User: Which surface of the target does this antibody Fv cover? The target is an integrating conjugative element protein from a Chromatiales bacterium, possibly just one domain of it.

Target: MLWLWCVPLLAGGAYQGFSAPQITFPVETPGMQAAIGVIDRELAHPPLRSIAILGADDISVQWLKINRGYLKSLGAIGIVVNVESFEQLEILRSYSSIPLIALSGAWAIEHYGVVYPVLIDARAGRLRQ

Starting Fv: VH: QVQLKESGPGLVAPSQSLSITCTVSGFSEDNLWAHWVRQPPGKGLEWLGMIFATGKTLYNSALKSRLSISKDNSKSQVFLKMNSLQTDDTAMYYCARRDDDLSINDFALAYWGQGTLVTVSA VL: DIVMTQSHKFMSTSVGDRVSITCKASQDIGTYLAWYQQKPGQSPKLLIYSASSRYTGVPDRFTGSGSGTDFTFTISSVQAEDLAVYYCQQTRSSPYTFGGGTKLELK

The two are predicted to dock like this:
Amino acid sequence: MLWLWCVPLLAGGAYQGFSAPQITFPVETPGMQAAIGVIDRELAHPPLRSIAILGADDISVQWLKINRGYLKSLGAIGIVVNVESFEQLEILRSYSSIPLIALSGAWAIEHYGVVYPVLIDARAGRLRQ
Amino acid sequence: QVQLKESGPGLVAPSQSLSITCTVSGFSEDNLWAHWVRQPPGKGLEWLGMIFATGKTLYNSALKSRLSISKDNSKSQVFLKMNSLQTDDTAMYYCARRDDDLSINDFALAYWGQGTLVTVSA
Amino acid sequence: DIVMTQSHKFMSTSVGDRVSITCKASQDIGTYLAWYQQKPGQSPKLLIYSASSRYTGVPDRFTGSGSGTDFTFTISSVQAEDLAVYYCQQTRSSPYTFGGGTKLELK
Repeated sequence: MLWLWCVPLLAGGAYQGFSAPQITFPVETPGMQAAIGVIDRELAHPPLRSIAILGADDISVQWLKINRGYLKSLGAIGIVVNVESFEQLEILRSYSSIPLIALSGAWAIEHYGVVYPVLIDARAGRLRQ
Repeated sequence: QVQLKESGPGLVAPSQSLSITCTVSGFSEDNLWAHWVRQPPGKGLEWLGMIFATGKTLYNSALKSRLSISKDNSKSQVFLKMNSLQTDDTAMYYCARRDDDLSINDFALAYWGQGTLVTVSA
Repeated sequence: DIVMTQSHKFMSTSVGDRVSITCKASQDIGTYLAWYQQKPGQSPKLLIYSASSRYTGVPDRFTGSGSGTDFTFTISSVQAEDLAVYYCQQTRSSPYTFGGGTKLELK
């Protein structure tokens, strides 16, 4: 497990209550982009907690709306890997049933791919859109 | 259809506080948010601030020390409070919001209330 | 703060003319720009968003163009009901500042 991936997730509410005044915008992840895709595969090592990966785009907004109930039932956290401003993040948060944290997604590329929105579903043991 | 209506005090004395209510109808109950814009008589538009559906606020930096924006989701109301009024705060005060069908990245104000005139005079 | 400048406070025109109103941003705002029309005694009405996209119900004679710092709003054939004040607004970052307005008047 990458230590960078563990630090944000295990830092005692950093992702849940994180209102970090230290976030510098834009938050960018070169190589990751929003797309409508077919992603559904088994995770060899499901994480302890479900994670949604998304951006500040209309595809991610629709995905948050459609999955509102399920994401909340999972107790998931969302990581926004491409967002230009605080204002964009706050609009995105207004559509979300789960906490959203702005953080570069380089940590996710190797194991979870380059397309968002995507759910790392710890309950189901699956990576899916 | 989305509708906004401002309600305010009309006449206010200098150094007093202004309170204006924006009542919003025709939207989802979970998505109450608005911008505040004012216009002095015969002059241009000035953005004052906004409140997001999350409850977070942004203010025009020139007025930030005197402004407070809040809301009551159960009443579909957004509130503007401005302290330490002076005569140059005389203006038409509008609430406005974006159309939710626009891209998340666009904050253009598609819906406006009729405005409420506030006159600051001794 | 991003300053929005409309260099002409007034523009004289005649019904049927083509008129263009300009707006300049003090820094690059991409296409995050809106145009509003305001008639006496009325609230502003959104005409153009994202610099060039016409809002629902807005007639085809109203168009917007530009990106970066220089923007243009055009009425291809002015009608009597188009006599109003026109404002640009940047929607890139708060405070979401307006231009000073351009009043379109009959000659």

Expert: It covers a mostly helical patch, Glu84 to Tyr95, and a neighbouring stretch between Ala56 and Val61. Hydrophobic residues, including Val61, Ile91 and Leu92, sit among acidic ones such as Asp58, Glu84, Glu87 and Glu90.

All structures and binding changes here are computational predictions, not observations. Numbering is sequential along each chain; antibody residues carry VH or VL, and unprefixed residues are the target's. Each design is compared with the template, the best design so far.

User: What happens with VH L58G and VH R98D?

Expert: The pair is expected to reduce affinity sharply. In the template, VH Leu58 in CDR-H2 rests against Phe86 and Glu87, while VH Arg98 in CDR-H3 grazes Tyr95. The design has no reliable bound model, so losing hydrophobic contact and reversing a charge near an acidic surface are only possible explanations.

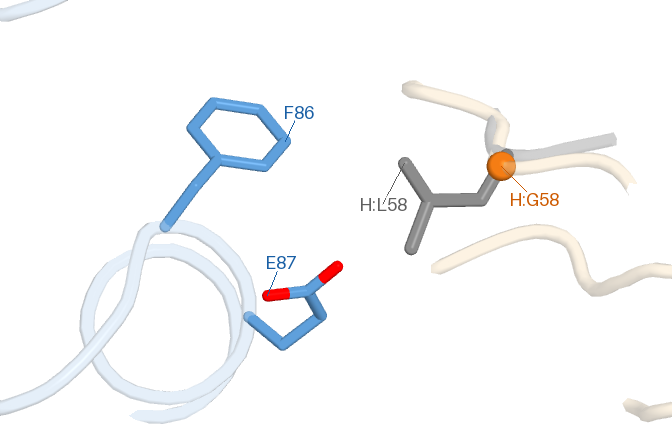
VH L58G beside Phe86 and Glu87, with the old side chain gray, the new one orange and target residues blue. In every panel, a dashed line is a polar contact in that particular model; the text goes by what most predictions agree on, which may be fewer bonds.

User: And VH A53V with VH S103A?

Expert: These are predicted to be highly damaging. VH Ala53 only brushes Ser94, as VH Ser103 does Asp58, yet the mutant cannot be placed with confidence. Such faint contacts do not explain the loss.

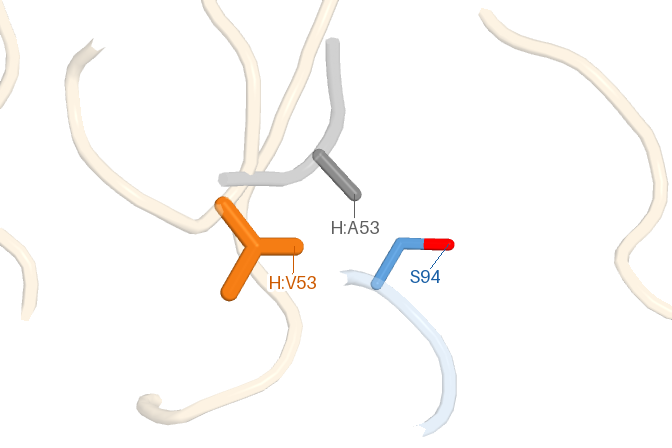
VH A53V beside target Ser94.

User: How do VH D100P, VH I104L and VH F107Q fare in CDR-H3?

Expert: They are predicted to diminish binding. VH Leu104 stays against Val61, Ile91 and Leu92 but lacks isoleucine's backbone hydrogen bond to Asp58. VH Phe107 lies against Glu87 and Ile91, whereas glutamine hardly reaches Ile91. VH Pro100 skims Tyr95 as the aspartate does, and VH Leu58 loses Phe86. Several losses may add up.

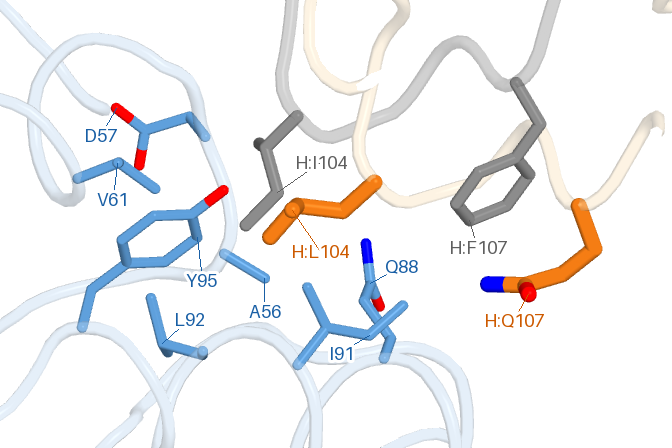
VH I104L and VH F107Q with target residues including Val61, Ile91 and Leu92.

User: What about VH D100F, VH S103T and VL Y32L?

Expert: This design is expected to reduce affinity greatly, and no dependable complex emerges. Both VH positions have only marginal contacts in the template. VL Tyr32 in CDR-L1 hydrogen-bonds to Glu84, which leucine's side chain cannot do, so that may contribute.

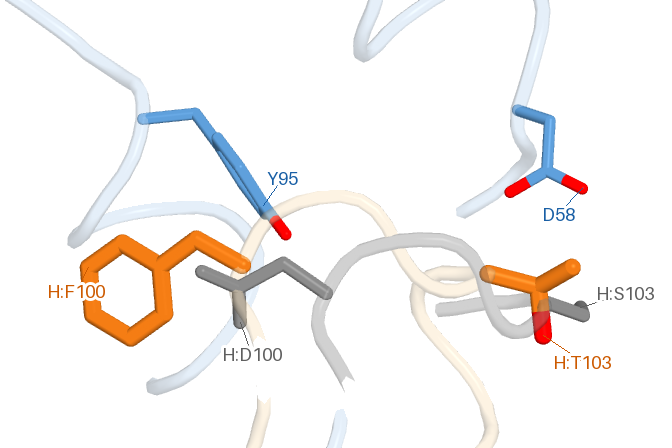
VH D100F and VH S103T near Asp58 and Tyr95.

User: Suppose the mutations are VH W33R, VH N105D and VL R92K.

Expert: Together they are predicted to be severely damaging. In the template, VH Trp33 contacts Ile91, VH Asn105 hydrogen-bonds to Gln88, and VL Arg92 forms a salt bridge with Glu84. Their replacements cannot be located reliably, though an added aspartate plausibly suits this acidic patch poorly.

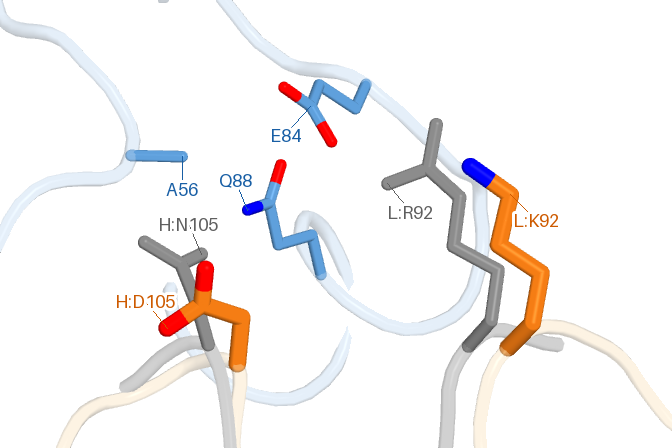
VH N105D and VL R92K with Ala56, Glu84 and Gln88.

User: What do VH F52N, VH T54K and VH S103Y do?

Expert: They are predicted to diminish binding steeply, leaving no credible bound arrangement. The design removes the VH Phe52 ring spanning Glu87, Glu90 and Ile91, along with the VH Thr54 hydroxyl that bonds to Glu90. It also puts a bulky tyrosine where serine just reaches Asp58. Any of these could matter.

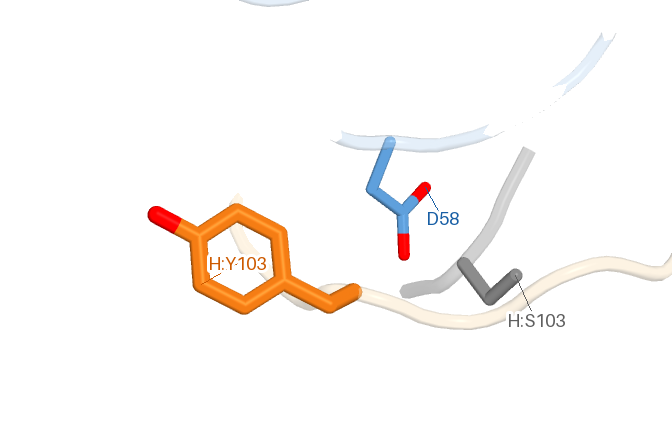
VH S103Y near Asp58, with the variant laid onto the template's pose.

User: And VH N31L alone?

Expert: This mutation is expected to enhance affinity. VH Asn31 in CDR-H1 scarcely meets Ser94, while leucine settles against both Ser94 and Tyr95. The gain probably comes from burying nonpolar surface at this end of the patch. The design becomes the template.

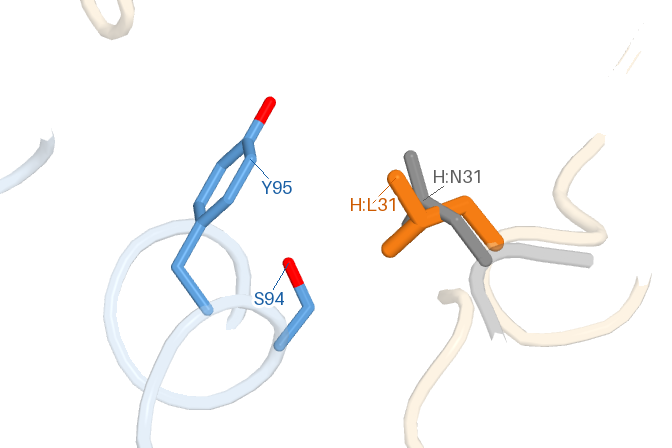
VH N31L beside target Ser94 and Tyr95.

User: What follows from VH I104R, VL Y32R and VL R92S?

Expert: The combination is predicted to be very damaging. VH Arg104 keeps the backbone bond to Asp58 but gives up isoleucine's contacts with Asp57, Val61, Ile91 and Leu92; a charge likely fits that largely hydrophobic spot badly. VL Arg32 gains a salt bridge to Glu84 as VL Ser92 loses one. VH Phe52 also loses Ile91, and VH Asn105 its bond to Gln88.

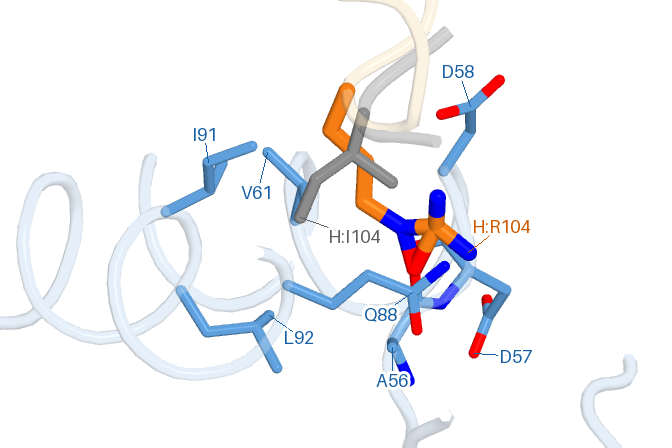
VH I104R with target residues including Asp58, Val61, Ile91 and Leu92.

User: How about VH W33K, VH K56S and VH F107L?

Expert: They are predicted to be tolerated, with binding about level, so the template stays. VH Lys33 loses tryptophan's contacts with Ile91 and Ser94, and VH Leu107 leaves Glu87 and merely brushes Ile91. VH Ser56 keeps lysine's contacts with Phe86 and Glu90 and adds a hydrogen bond to Glu90, while VL Tyr96 gains one to Glu87. The new bonds may offset the lost aromatic contacts.

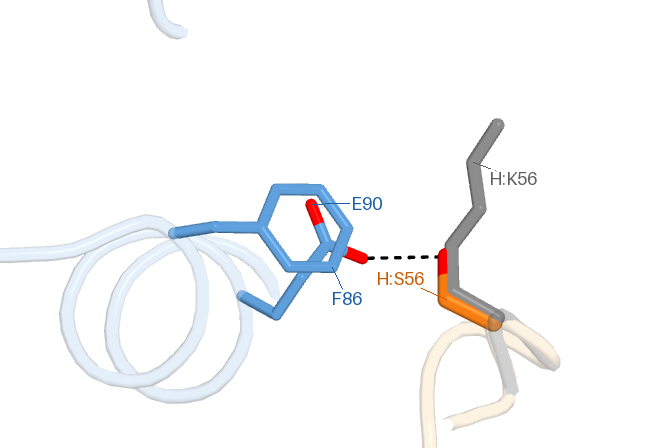
VH K56S beside Phe86 and Glu90.

User: What is the prediction for VH F52N with VL S94H?

Expert: This pair is expected to reduce affinity substantially. It replaces the ring covering Glu87, Glu90 and Ile91, and the CDR-L3 serine that hydrogen-bonds to Glu87. Both changes could disturb the hold around Glu87, but the modelled complex is too uncertain to tell.

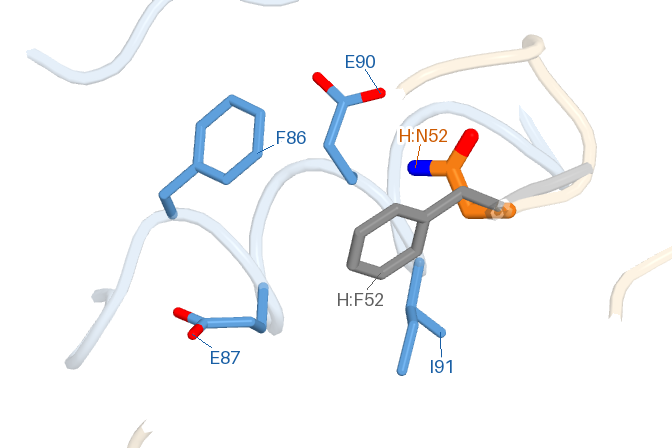
VH F52N laid onto the template's pose, near Phe86, Glu87, Glu90 and Ile91.

User: And VH L31D with VL R92K?

Expert: These mutations are predicted to diminish binding. VH Asp31 loses leucine's contacts with Ser94 and Tyr95, consistent with a nonpolar preference there. VL Lys92 also fails to hold arginine's salt bridge to Glu84 in this design, so the cause may be shared.

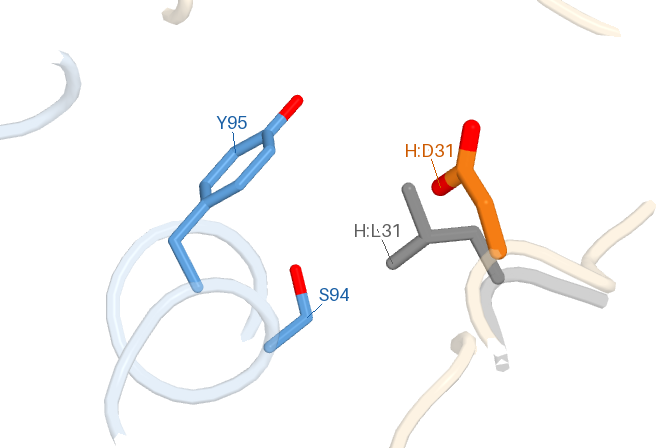
VH L31D near target Ser94 and Tyr95.

User: What about VH L31P, VH F52Y and VH F107E?

Expert: The set is predicted to be damaging. VH Pro31 keeps Tyr95 but loses Ser94, VH Tyr52 retains only Glu90, and VH Glu107 keeps Ile91 but leaves Glu87, perhaps through charge repulsion. VH Thr54 and VH Leu58 also shed contacts. New hydrogen bonds, from the VH Ala53 backbone to Ser94 and from VH Asp100 to Tyr95, apparently do not compensate.

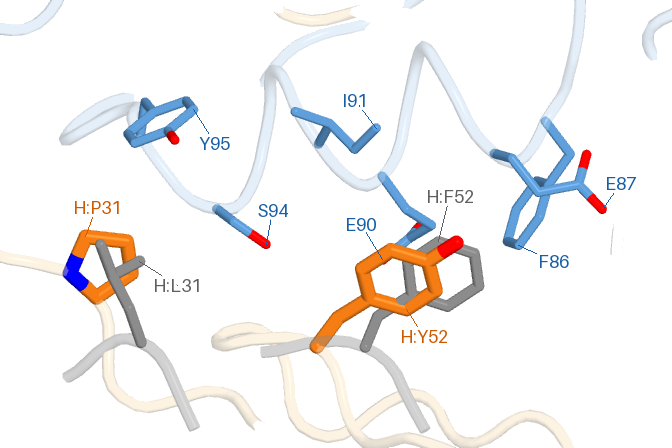
VH F52Y and VH L31P with target residues including Glu87, Glu90, Ser94 and Tyr95.

User: How does VH W33M do alongside VL R92K?

Expert: The pair is predicted to boost binding, and both mutations enter the template. VH Met33 keeps tryptophan's contact with Ile91, though not Ser94. Here VL Lys92 preserves the Glu84 salt bridge, and VL Tyr32 gains a hydrogen bond to Gln88. A slimmer, flexible side chain may let the interface settle, but neither mutation can be credited alone.

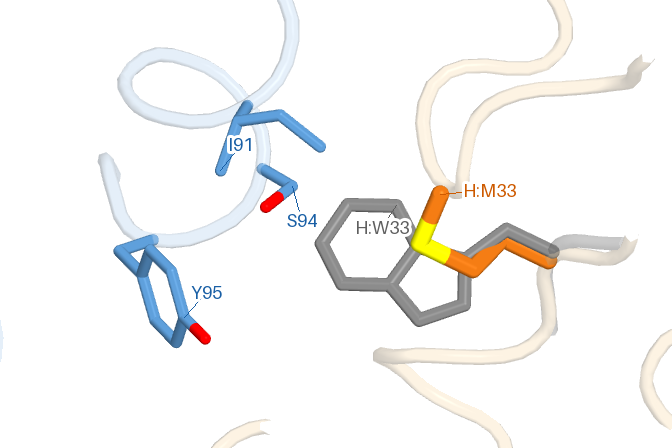
VH W33M near target Ile91, Ser94 and Tyr95.

User: What comes of VH K56S, VH F107R and VL Y32R?

Expert: This design is predicted to be advantageous and becomes the template. VH Ser56 again adds a hydrogen bond to Glu90. VH Arg107 stays against Ile91 and trades phenylalanine's contacts with Glu87 and Gln88 for a hydrogen bond to Ser85. VL Arg32 replaces tyrosine's bonds to Glu84 and Gln88 with a Glu84 salt bridge.

These polar interactions plausibly suit the acidic surface enough to outweigh losses elsewhere: VH Met33 leaves Ile91, VH Thr54 leaves Ser94, and VL Ser94 loses a hydrogen bond to Glu87.

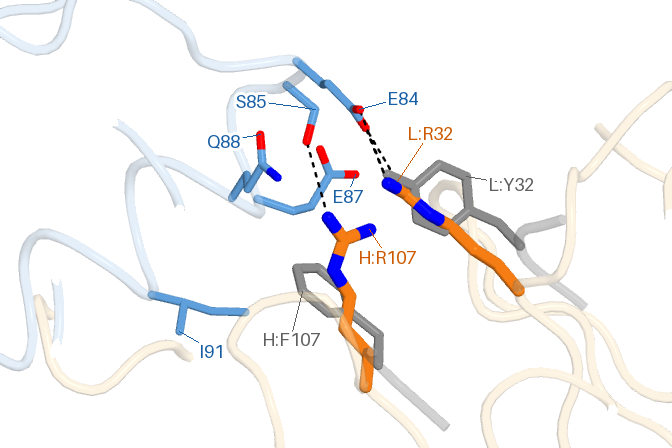
VH F107R and VL Y32R with Glu84, Ser85, Glu87, Gln88 and Ile91.

User: And VH F52G, VH S56T and VH N105Y?

Expert: They are expected to reduce affinity markedly. VH Gly52 keeps only a trace of the ring's contacts, at Glu90, and VH Thr56 holds Phe86 but loses Glu90. VH Tyr105 swaps the Gln88 hydrogen bond for one to the Ala56 backbone, while leaning on Gln88. VH Met33 gains contacts as VH Leu31 and VH Leu58 lose some. The missing ring is a likely contributor.

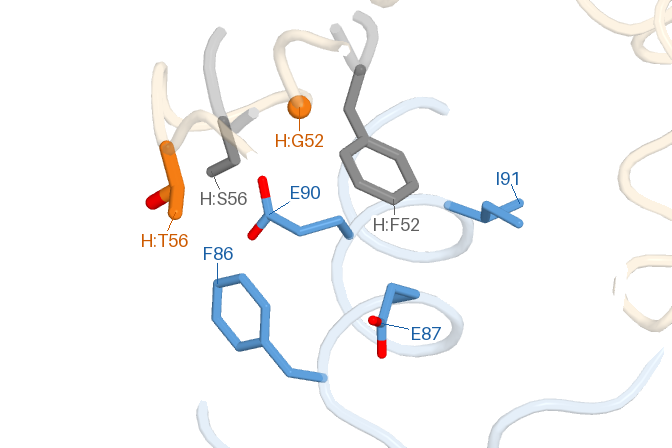
VH F52G and VH S56T near Phe86, Glu87, Glu90 and Ile91.

User: What happens with VH I104L and VH R107N?

Expert: Predicted binding is essentially unchanged, and the template is kept. VH Leu104 covers the same hydrophobic residues as isoleucine, this time retaining the backbone bond to Asp58. VH Asn107 loses Ser85 and Ile91, but VH Met33 regains Ile91 and VH Asp100 bonds to Tyr95, which may balance the loss.

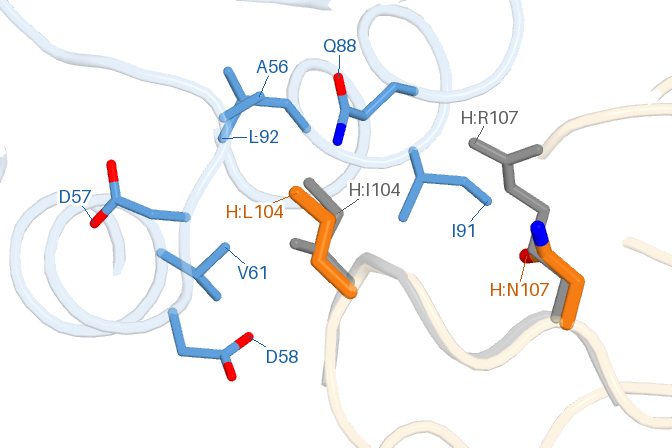
VH I104L and VH R107N with target residues including Asp58, Val61, Ile91 and Leu92.

User: How about VH A53L, VH S103Y and VL S94H?

Expert: This combination is predicted to diminish binding drastically. In the template, VH Ala53 grazes Ser94, VH Ser103 now hydrogen-bonds to Asp58, and the VL Ser94 backbone bonds to Glu87. Every replacement is larger, so crowding is conceivable, but there is no trustworthy structure to show it.

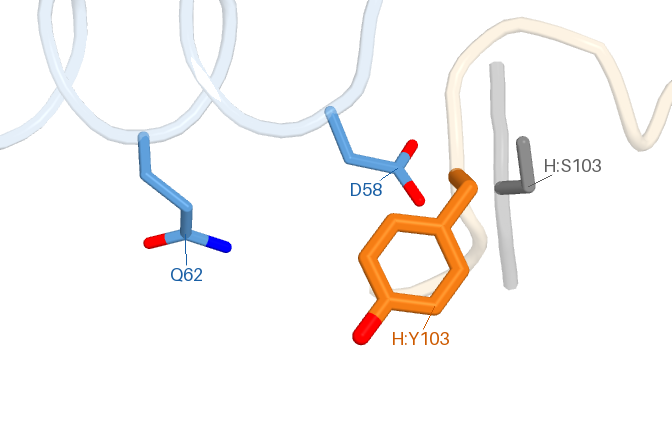
VH S103Y near Asp58 and Gln62.

User: Which design is best overall?

Expert: It is the one carrying VH N31L, VH W33M, VH K56S, VH F107R, VL Y32R and VL R92K, which together are expected to enhance affinity greatly over the start.

Final Fv: VH: QVQLKESGPGLVAPSQSLSITCTVSGFSEDLLMAHWVRQPPGKGLEWLGMIFATGSTLYNSALKSRLSISKDNSKSQVFLKMNSLQTDDTAMYYCARRDDDLSINDRALAYWGQGTLVTVSA VL: DIVMTQSHKFMSTSVGDRVSITCKASQDIGTRLAWYQQKPGQSPKLLIYSASSRYTGVPDRFTGSGSGTDFTFTISSVQAEDLAVYYCQQTKSSPYTFGGGTKLELK

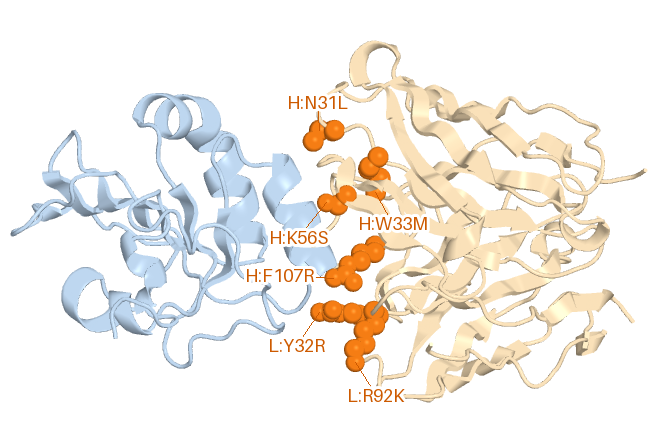
The whole final complex, with the target pale blue, the antibody pale orange and side chains that differ from the start as orange spheres.

User: What does this target want from a binder?

Expert: The predictions favor hydrophobic anchors: an aliphatic residue such as VH Ile104 against Val61, Ile91 and Leu92, the VH Phe52 ring across Glu87, Glu90 and Ile91, and VH Leu58 on Phe86. VH Leu31, near Ser94, is the only gain traced to a single mutation.

Around these, they favor a positive charge near Glu84, supplied by VL Arg32, and hydrogen-bonding partners: VH Thr54 and VH Ser56 for Glu90, VH Ser103 for Asp58, VH Asn105 for Gln88, VH Arg98 for Tyr95, and VL Tyr96 and the VL Ser94 backbone for Glu87. VH positions 33 and 107 appear more adaptable.

They disfavor replacing VH Phe52 or VH Ser103, a charge at VH 104, histidine at VL 94, and new acidic side chains facing the patch. Those cautions come from combined mutations, so each remains an inference.